Mutations at the interface of a nanobody with an Arthrobacter Asp23/Gls24 family protein

The target is an Asp23/Gls24 family envelope stress response protein from an unclassified Arthrobacter, or possibly one domain of it. Its site comprises a helix bearing acidic side chains, a neighbouring strand and the surrounding loops. The binder is a nanobody of 119 residues, numbered sequentially rather than by an antibody scheme. All structures and binding effects described here come from prediction, not experiment.

Target sequence: MSKDQLALRVEEIITGVEGVAGLYPARSAILAGIARTLGADETLVDVDVSGSRLAVRARIAALTDTAAPRLVREVAAAIRAGLAREPDTSSLQVTVEITVCGFADTQFS

Starting nanobody: QVKLQESGGGLVQPGGSLRLSCASSVPLILLPRSGWYRQAPGKQRELVAGITSRGRTTYADSVKGRFTISRDDAKNTVFLQMNSLTTEDTAVYYCNARLTQGGFLLRYWGQGTQVTVSS

A model of the two together, with the target as the first chain:
């Protein structure tokens, strides 16, 4: 599994957790804006593989009625569980850094 | 305002093939993430395959090598080719698209199409 495929896989996991209202760009807002202007896929999850270690970083938005520390724990747990089920990542030492960078109301949740 | 319409589901024997289609009301280049999810009775909805506007793909491990996601920008359609089907593939299949706008997630779902694998 490539870094790009893994980042997309983790993105799917994060967006599936109840209470997650969104994802901020993994890179700076300036670089994300340049990528969108050039038609490139925006990177929303930062993944780094070094030896047997896998580092995952993401910046999320939470729904306003969600306790941020609980959401961070649930997102991290979902990522670890998802990667443990994948043959390519099940043996890696995974570190997960999730930051809540914003809150949102949705008119439907 | 994105509308997604699935088609191509049905009844098929084990070992058979089906091709699902998802027609989008907007050009696919405007949908940075799209894909297919499925939900079997009593189970949670799960990702089957995803594709980006630049054509990068991801697959659930249980379908790798058997399923292929693709897109046809001229037809505004995302496809899921499903080969070597087993009874474990029986589910309602949902087309999905999503994008972030100012960091916030927008999601769109189709109505779903039933796939039944049975002898």
């Amino acid at each position: 599994m490539s870094k790009d495929q893994l980042a997309l896989r983790v993105e799917e996991i994060i967006t599936g957790v109840e209470g997650v209202a969104g994802l901020y760009p993994a890179r700076s807002a300036i670089l994300a804006g340049i990528a969108r202007t050039l038609g490139a896929d925006e990177t929303l999850v930062d993944v780094d593989v070094s030896g047997s270690r896998l580092a995952v970083r993401a910046r999320i938005a939470a729904l306003t009625d969600t306790a941020a520390p609980r959401l961070v724990r649930e997102v991290a747990a979902a990522i670890r569980a998802g990667l443990a089920r994948e043959p390519d990542t099940s043996s890696l030492q995974v570190t997960v850094e999730i930051t809540v960078c914003g809150f949102a109301d949705t008119q439907f949740s | 305002q994105v509308k997604l319409q699935e088609s191509g589901g049905g009844l098929v024997q084990p070992g058979g093939s089906l091709r699902l289609s998802c027609a989008s009301s907007v050009p696919l280049i405007l949908l940075p993430r799209s894909g297919w999810y499925r939900q079997a009775p009593g189970k949670q909805r799960e990702l089957v395959a995803g594709i980006t506007s630049r054509g990068r793909t991801t697959y659930a491990d249980s379908v790798k090598g058997r399923f292929t996601i693709s897109r046809d920008d001229a037809k505004n359609t995302v496809f899921l080719q499903m080969n070597s089907l087993t009874t474990e593939d029986t589910a309602v299949y949902y087309c999905n698209a999503r994008l972030t706008q100012g960091g916030f997630l927008l999601r769109y779902w189709g109505q779903g199409t039933q796939v039944t694998v049975s002898s």

In the starting model, the nanobody's CDR1 and framework face the target helix around E11 and E12, CDR2 meets the target loop around D41, and CDR3 runs beside the target strand from A21 to L23. Each mutant is built on and compared with the reference, the best design up to that point. Mutated positions always belong to the nanobody.

1. Changing S to G at position 53 and R to F at position 56, both in CDR2, is predicted to destabilize the complex. In the reference, S53 hydrogen bonds to target D41 and R56 lies against target D4. The mutant has no reliable pose. Removing polar groups beside acidic residues may be costly, but the two mutations cannot be judged separately.

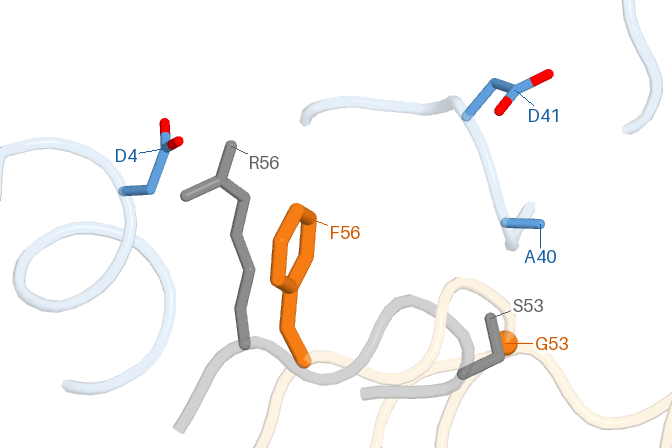
Positions 53 (S to G) and 56 (R to F) with target D4, A40 and D41, showing old side chains in gray, new ones in orange and target residues in blue. Throughout, dashed lines are the polar contacts of just the one model drawn; the text counts only contacts that most of the models share.

2. With R to W at position 33 in CDR1, the mutant scores below the reference. R33 packs against target L8 and E11, forms a salt bridge with E11 and hydrogen bonds to the target's E42 backbone. Tryptophan offers bulk without charge, which probably explains why the model cannot place this mutant with confidence.

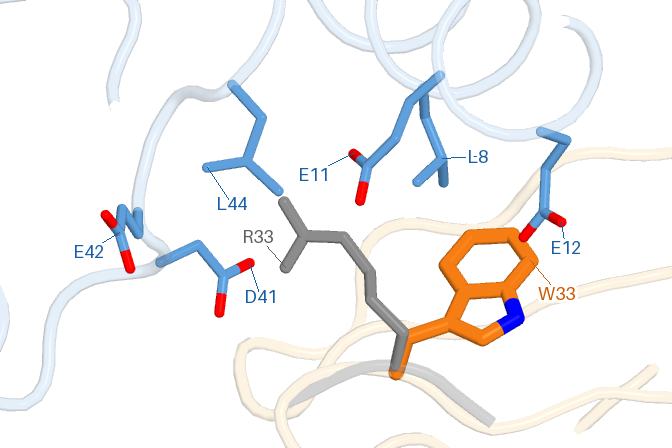
R to W at position 33, overlaid on the reference pose, with target L8, E11, E12 and E42.

3. The CDR3 mutation R to N at position 98 is predicted to destabilize the complex. R98 pairs with target E11 and E12 and rests on target T15. Asparagine is short and neutral, so it presumably cannot serve this acidic patch, and no dependable pose emerges.

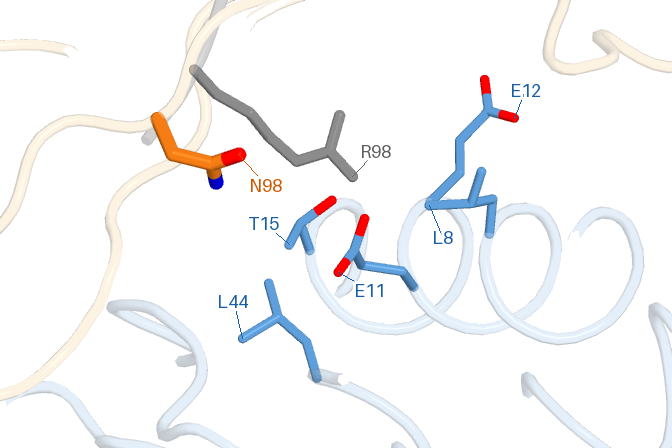
R to N at position 98 with target E11, E12 and T15.

4. Replacing F with L at position 104 in CDR3 is predicted to stabilize the complex. F104 contacts target A61 and A104, whereas leucine lies along target G22, L23 and Y24 while still reaching A61. The pose shifts, and framework Y37 gains contacts with target T15, G16 and the E12 backbone. Hydrogen bonds from nanobody S53 to target D41 and from nanobody G103 to target L23 are lost. The smaller side chain may let the nanobody settle better against strand and helix. This mutant becomes the reference.

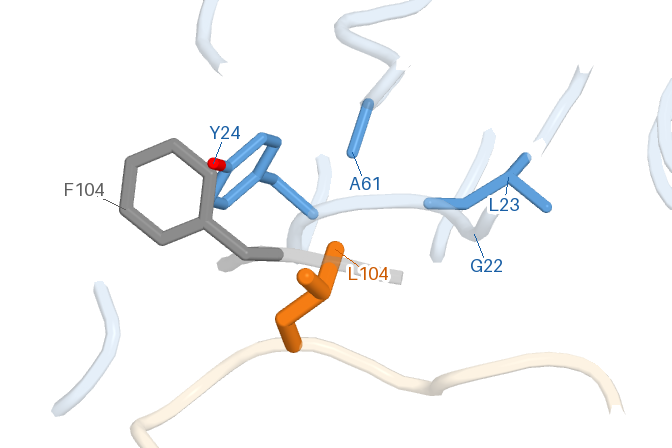
F to L at position 104, with the earlier binder overlaid on the new pose, beside target G22, L23, Y24 and A61.

5. The mutant combining T to N at position 58 in CDR2 with T to M at position 100 in CDR3 scores far below the reference. Both threonines are marginal to the interface, T58 near target L8 and R9, and T100 near target R36 and E42. The mutant's placement is uncertain, and such slight contacts do not explain so large a loss.

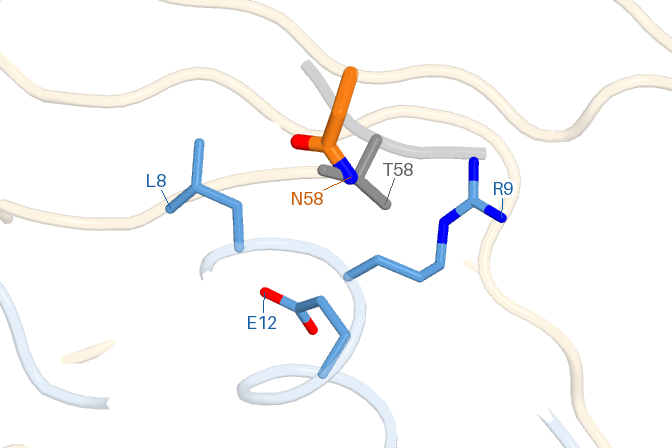
T to N at position 58 with target L8, R9 and E12.

6. With R to Q at position 107 in CDR3, the design scores above the reference. Arginine hydrogen bonds to the backbone of target T15, V17 and V20. Glutamine keeps the bonds to T15 and V20, packs against target A21, and preserves the main-chain bonds to target A21 and T106. Elsewhere, nanobody R54 gains a salt bridge with target D41 as R56 loses one. The uncharged surface beside position 107 appears not to need a positive partner, and Q107 is carried forward.

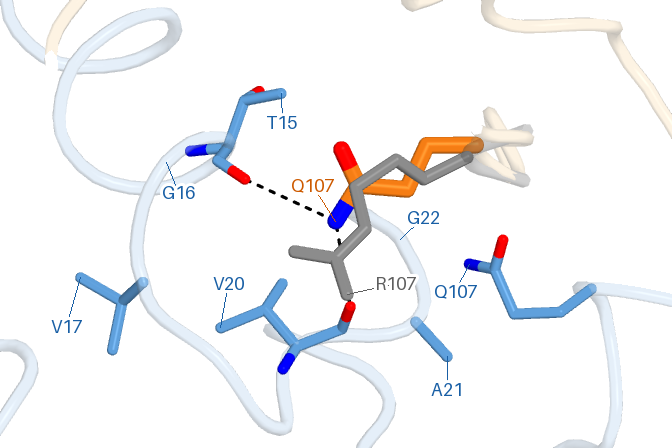
R to Q at position 107 with target T15, V17, V20 and A21.

7. Together, R to S at position 54 in CDR2 and G to N at position 103 in CDR3 are predicted to stabilize the complex greatly. Serine replaces the salt bridge to target D41 with a hydrogen bond and gives up contact with target A40. Asparagine rests against target Y24, which glycine only grazed, and nanobody L104 picks up contact with target A61. Added packing may contribute, but neither mutation can be credited alone. Both enter the reference.

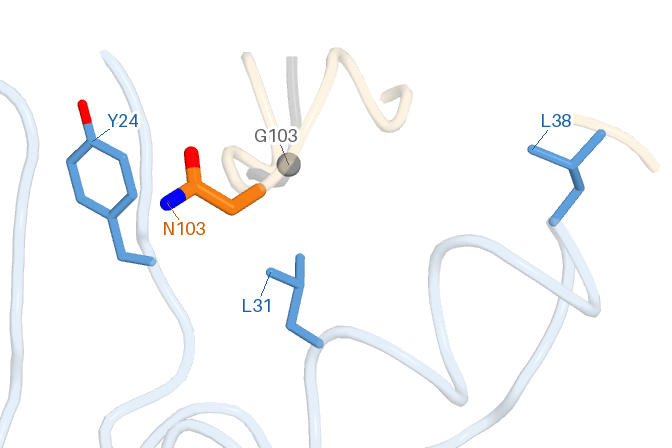
G to N at position 103 with target Y24, L31 and L38.

8. A large destabilization is predicted for G to Q at position 50 in CDR2 with N to Q at position 96 in CDR3. The original residues only skim target E12 and T15, respectively. Q96 now packs on T15, while Q50 makes little contact with target L8 and E11. The pose shifts, costing framework Y37 its hydrogen bonds to target E12 and nanobody R33 its packing on L8. The longer side chains may crowd the face that meets the helix.

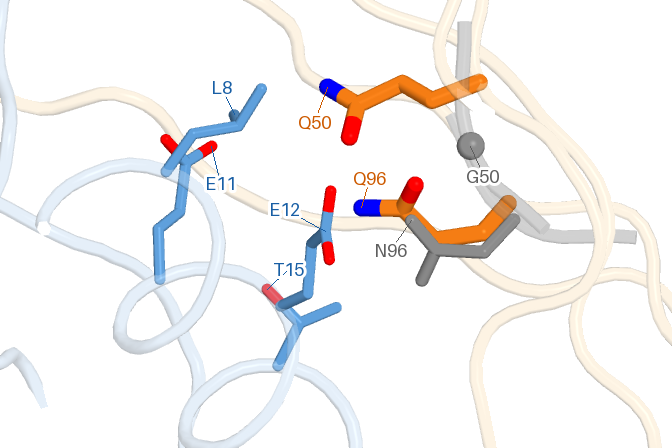
G to Q at position 50 and N to Q at position 96 with target L8, E11, E12 and T15.

9. Exchanging L for F at position 106 in CDR3 yields a mutant that scores far below the reference. Leucine lies against target A21, and with phenylalanine the model finds no convincing arrangement. A rigid aromatic ring may fit poorly where CDR3 runs close to the target strand.

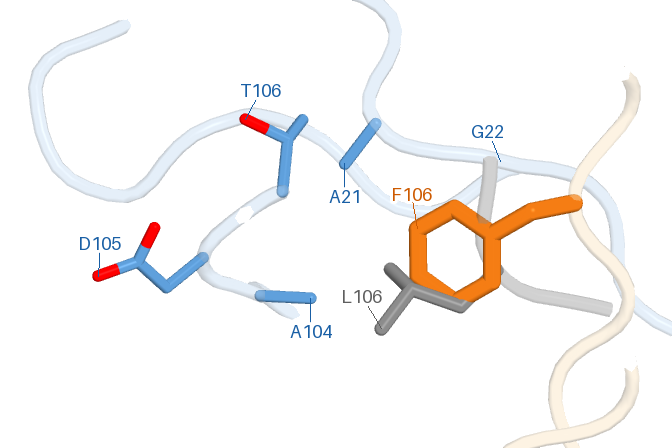
L to F at position 106 with target A21, G22 and T106.

10. In CDR1, P to T at position 32 and R to T at position 33 are jointly predicted to destabilize the complex severely. P32 only brushes target L38, G39 and A40, while R33 supplies the salt bridge to target E11 and the bond to the target's E42 backbone. The mutant cannot be docked reliably. Loss of arginine is a plausible cause, given mutant 2, though removing proline could also alter the loop.

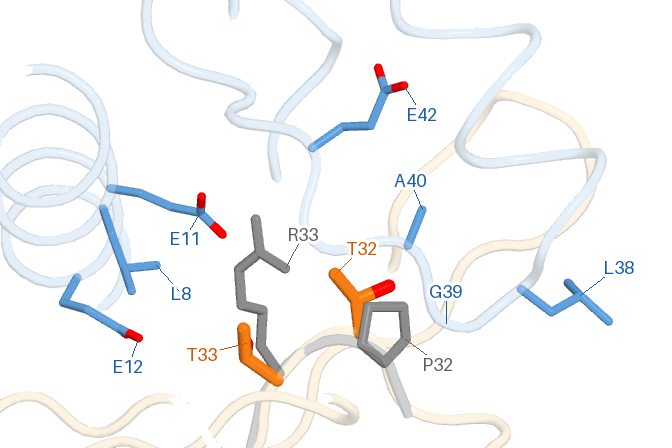
P to T at position 32 and R to T at position 33, overlaid on the reference pose, with target E11, L38, G39 and E42.

11. The mutation L to G at position 105 in CDR3 scores far below the reference. L105 pairs its backbone with target L23 and packs its side chain on target L44. Glycine removes that hydrophobic contact and probably loosens the paired backbone, leaving no trustworthy pose.

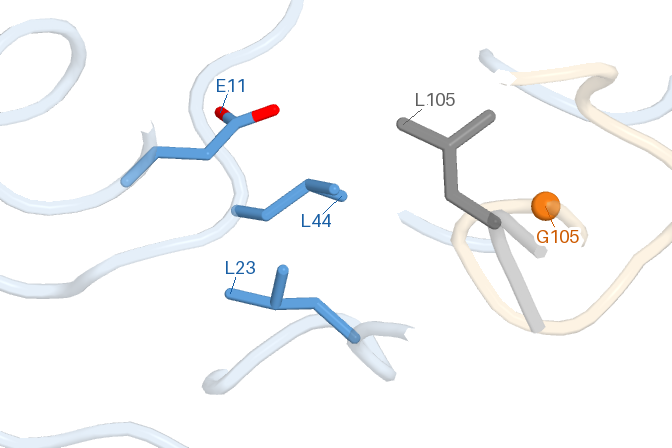
L to G at position 105, overlaid on the reference pose, with target E11, L23 and L44.

12. Combining P to Y at position 32 in CDR1 with R to K at position 98 in CDR3 is predicted to destabilize the complex markedly. Unlike proline, tyrosine packs on target E42 and bonds to its backbone. Lysine still touches target T15 but lacks arginine's hydrogen bond to it and the salt bridges to target E11 and E12. Framework Y37 also loses its bond to the E12 side chain. Arginine's broad guanidinium group may matter beyond its charge, although the tyrosine could share responsibility.

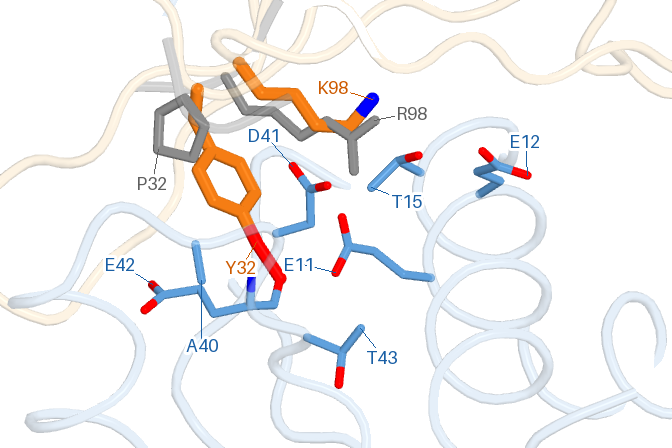
P to Y at position 32 and R to K at position 98 with target E11, E12, T15 and E42.

13. The pair R to T at position 56 in CDR2 and Q to V at position 107 in CDR3 scores above the reference. Threonine gives up arginine's bond to the target's D4 backbone and hardly reaches target L8. Valine loses the bond to target V20 but keeps the packing on target T15 and A21 and the backbone pairing with A21, adding a main-chain bond to target T106. Nanobody L105 and W109 gain contacts with target L38 and G16, respectively, while N103 leaves target Y24. Valine's preference for strand conformations may help, though its effect is not isolated. Both mutations are retained.

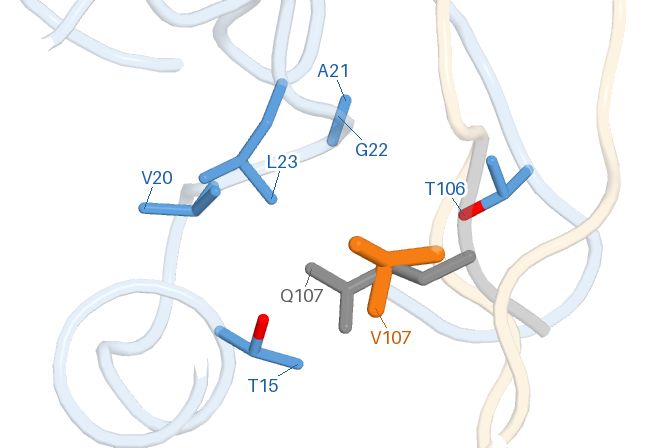
Q to V at position 107 with target T15, V20, A21 and T106.

14. Reverting S to R at position 54 leaves the predicted stability about the same, and the reference keeps serine. A salt bridge and packing replace the hydrogen bond to target D41. Either kind of partner seems to satisfy this aspartate, which suggests that serine alone does not account for the gain in mutant 7.

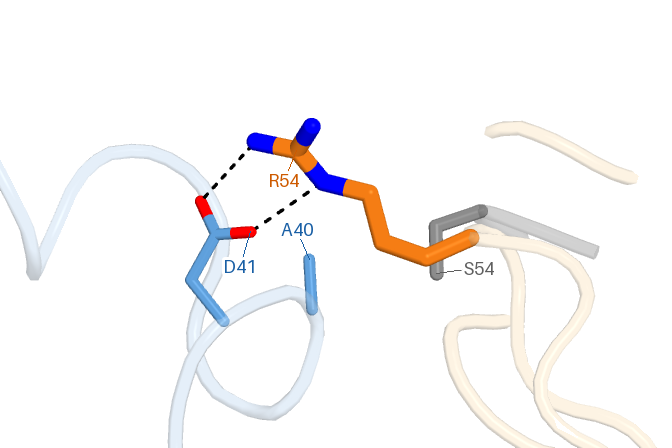
S to R at position 54 with target A40 and D41.

15. Substituting V with P at position 107 is predicted to destabilize the complex substantially. Proline still touches target A21, but the packing on target T15 and the main-chain bonds to target A21 and T106 disappear. Because proline has no amide hydrogen and constrains the chain, it probably breaks the pairing that arginine, glutamine and valine all support.

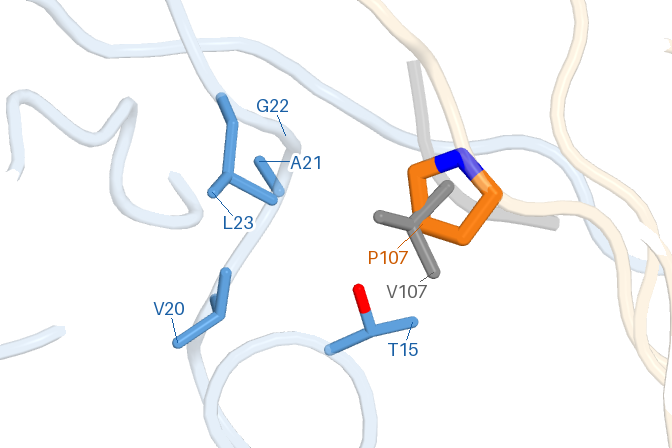
V to P at position 107 with target T15, V20 and A21.

16. With T to L at position 100 and V to S at position 107, both in CDR3, the mutant scores level with the reference and is not adopted. Leucine loses threonine's hydrogen bond and packing with target L38. Serine loses valine's packing and the bond to target T106, yet stays paired with the target's A21 backbone. Renewed contacts of nanobody N103 with target Y24 and of L104 with target A61 may compensate. The main chain at 107 appears to count for more than the side chain.

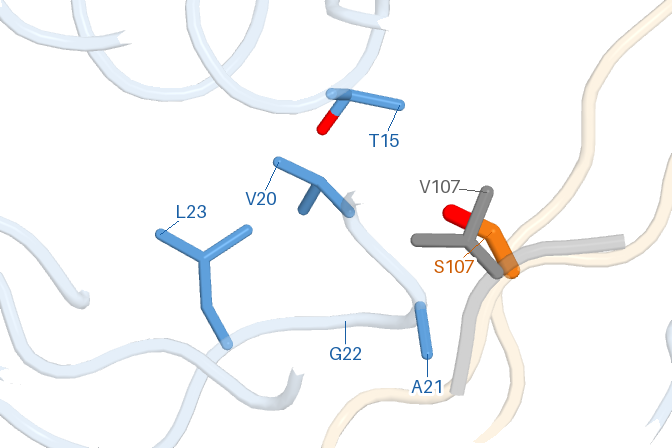
V to S at position 107 with target T15, V20 and A21.

17. Little change in stability is predicted for L to I at position 104 with Y to H at position 108, both in CDR3, so the reference stands. Isoleucine covers target G22, L23 and Y24 just as leucine does, while histidine loses tyrosine's contact with target T106. Either aliphatic isomer seems to fit, and the contact at 108 looks dispensable.

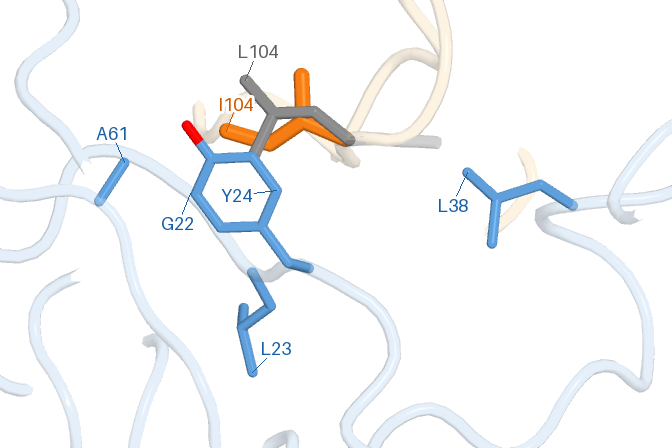
L to I at position 104 with target G22, L23 and Y24.

18. The mutation V to I at position 107 scores about the same as the reference, which keeps valine. Isoleucine preserves the main-chain bonds and extends the packing to target V20 and G22, while nanobody L105 loses contact with target L38. There is apparently room for a larger side chain, but no net reward.

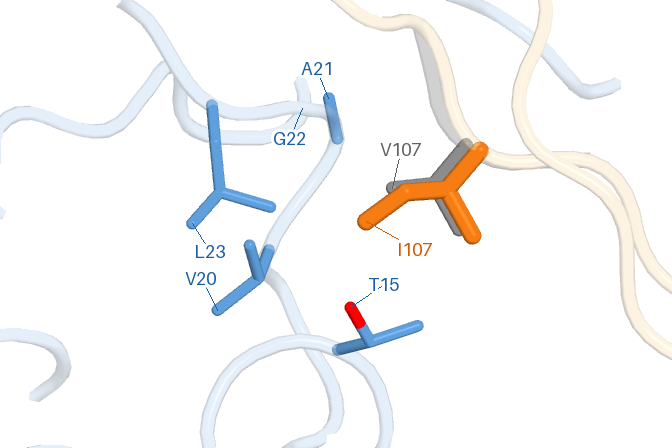
V to I at position 107 with target T15, V20, A21 and G22.

19. Changing N to F at position 103 has no clear effect on predicted stability and is not carried forward. Both residues make only glancing contact with target L23, Y24 and P25. The ring seems to find no pocket at this edge of the site.

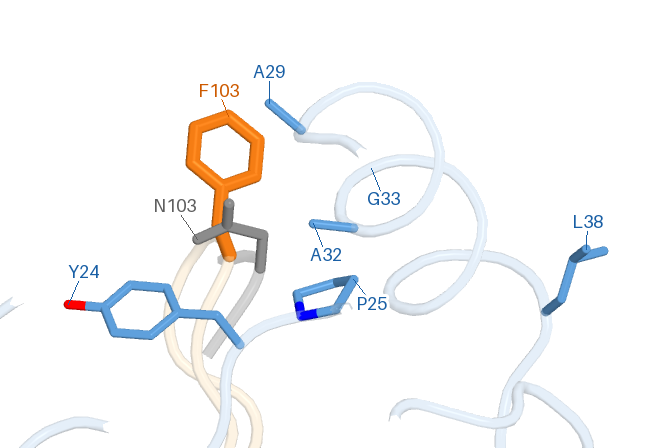
N to F at position 103 with target Y24, P25, G33 and L38.

The best design overall is mutant 13, which scores far above the starting nanobody and has a confidently predicted interface. It carries R to S at position 54, R to T at 56, G to N at 103, F to L at 104 and R to V at 107.

Final nanobody: QVKLQESGGGLVQPGGSLRLSCASSVPLILLPRSGWYRQAPGKQRELVAGITSSGTTTYADSVKGRFTISRDDAKNTVFLQMNSLTTEDTAVYYCNARLTQGNLLLVYWGQGTQVTVSS

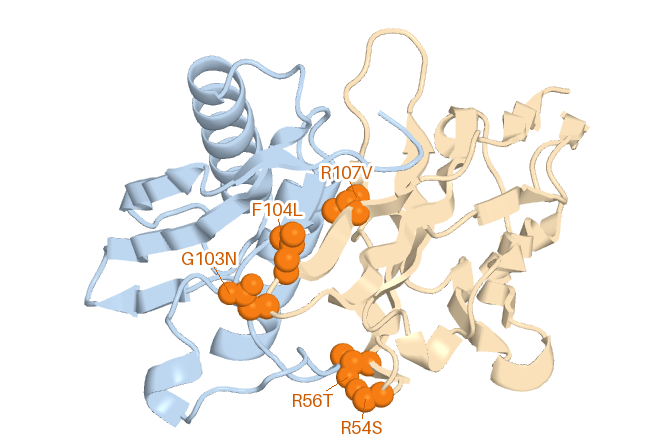
The whole final complex, with the target in pale blue, the nanobody in pale orange and side chains that differ from the start as orange spheres.

Against this target, the predictions favor a binder that engages both the acidic helix and the adjacent strand. On the helix, they favor arginine at nanobody position 33 for target E11 and at 98 for target E11 and E12, with framework Y37 bonding to E12. Along the strand, they favor CDR3 backbone pairing from 105 to target L23 and from 107 to target A21, supported by leucine or isoleucine at 104 and leucine at 105 and 106. Position 107 does well with valine or isoleucine and needs no charge. Position 54 can meet target D41 with serine or arginine, and 103 tolerates polar or aromatic residues.

The predictions argue against replacing either arginine that faces the helix, against phenylalanine at 104 or 106, and against glycine at 105 or proline at 107. They also disfavor enlarging positions 50 and 96 together, and the paired changes tried at 53 and 56 and at 58 and 100.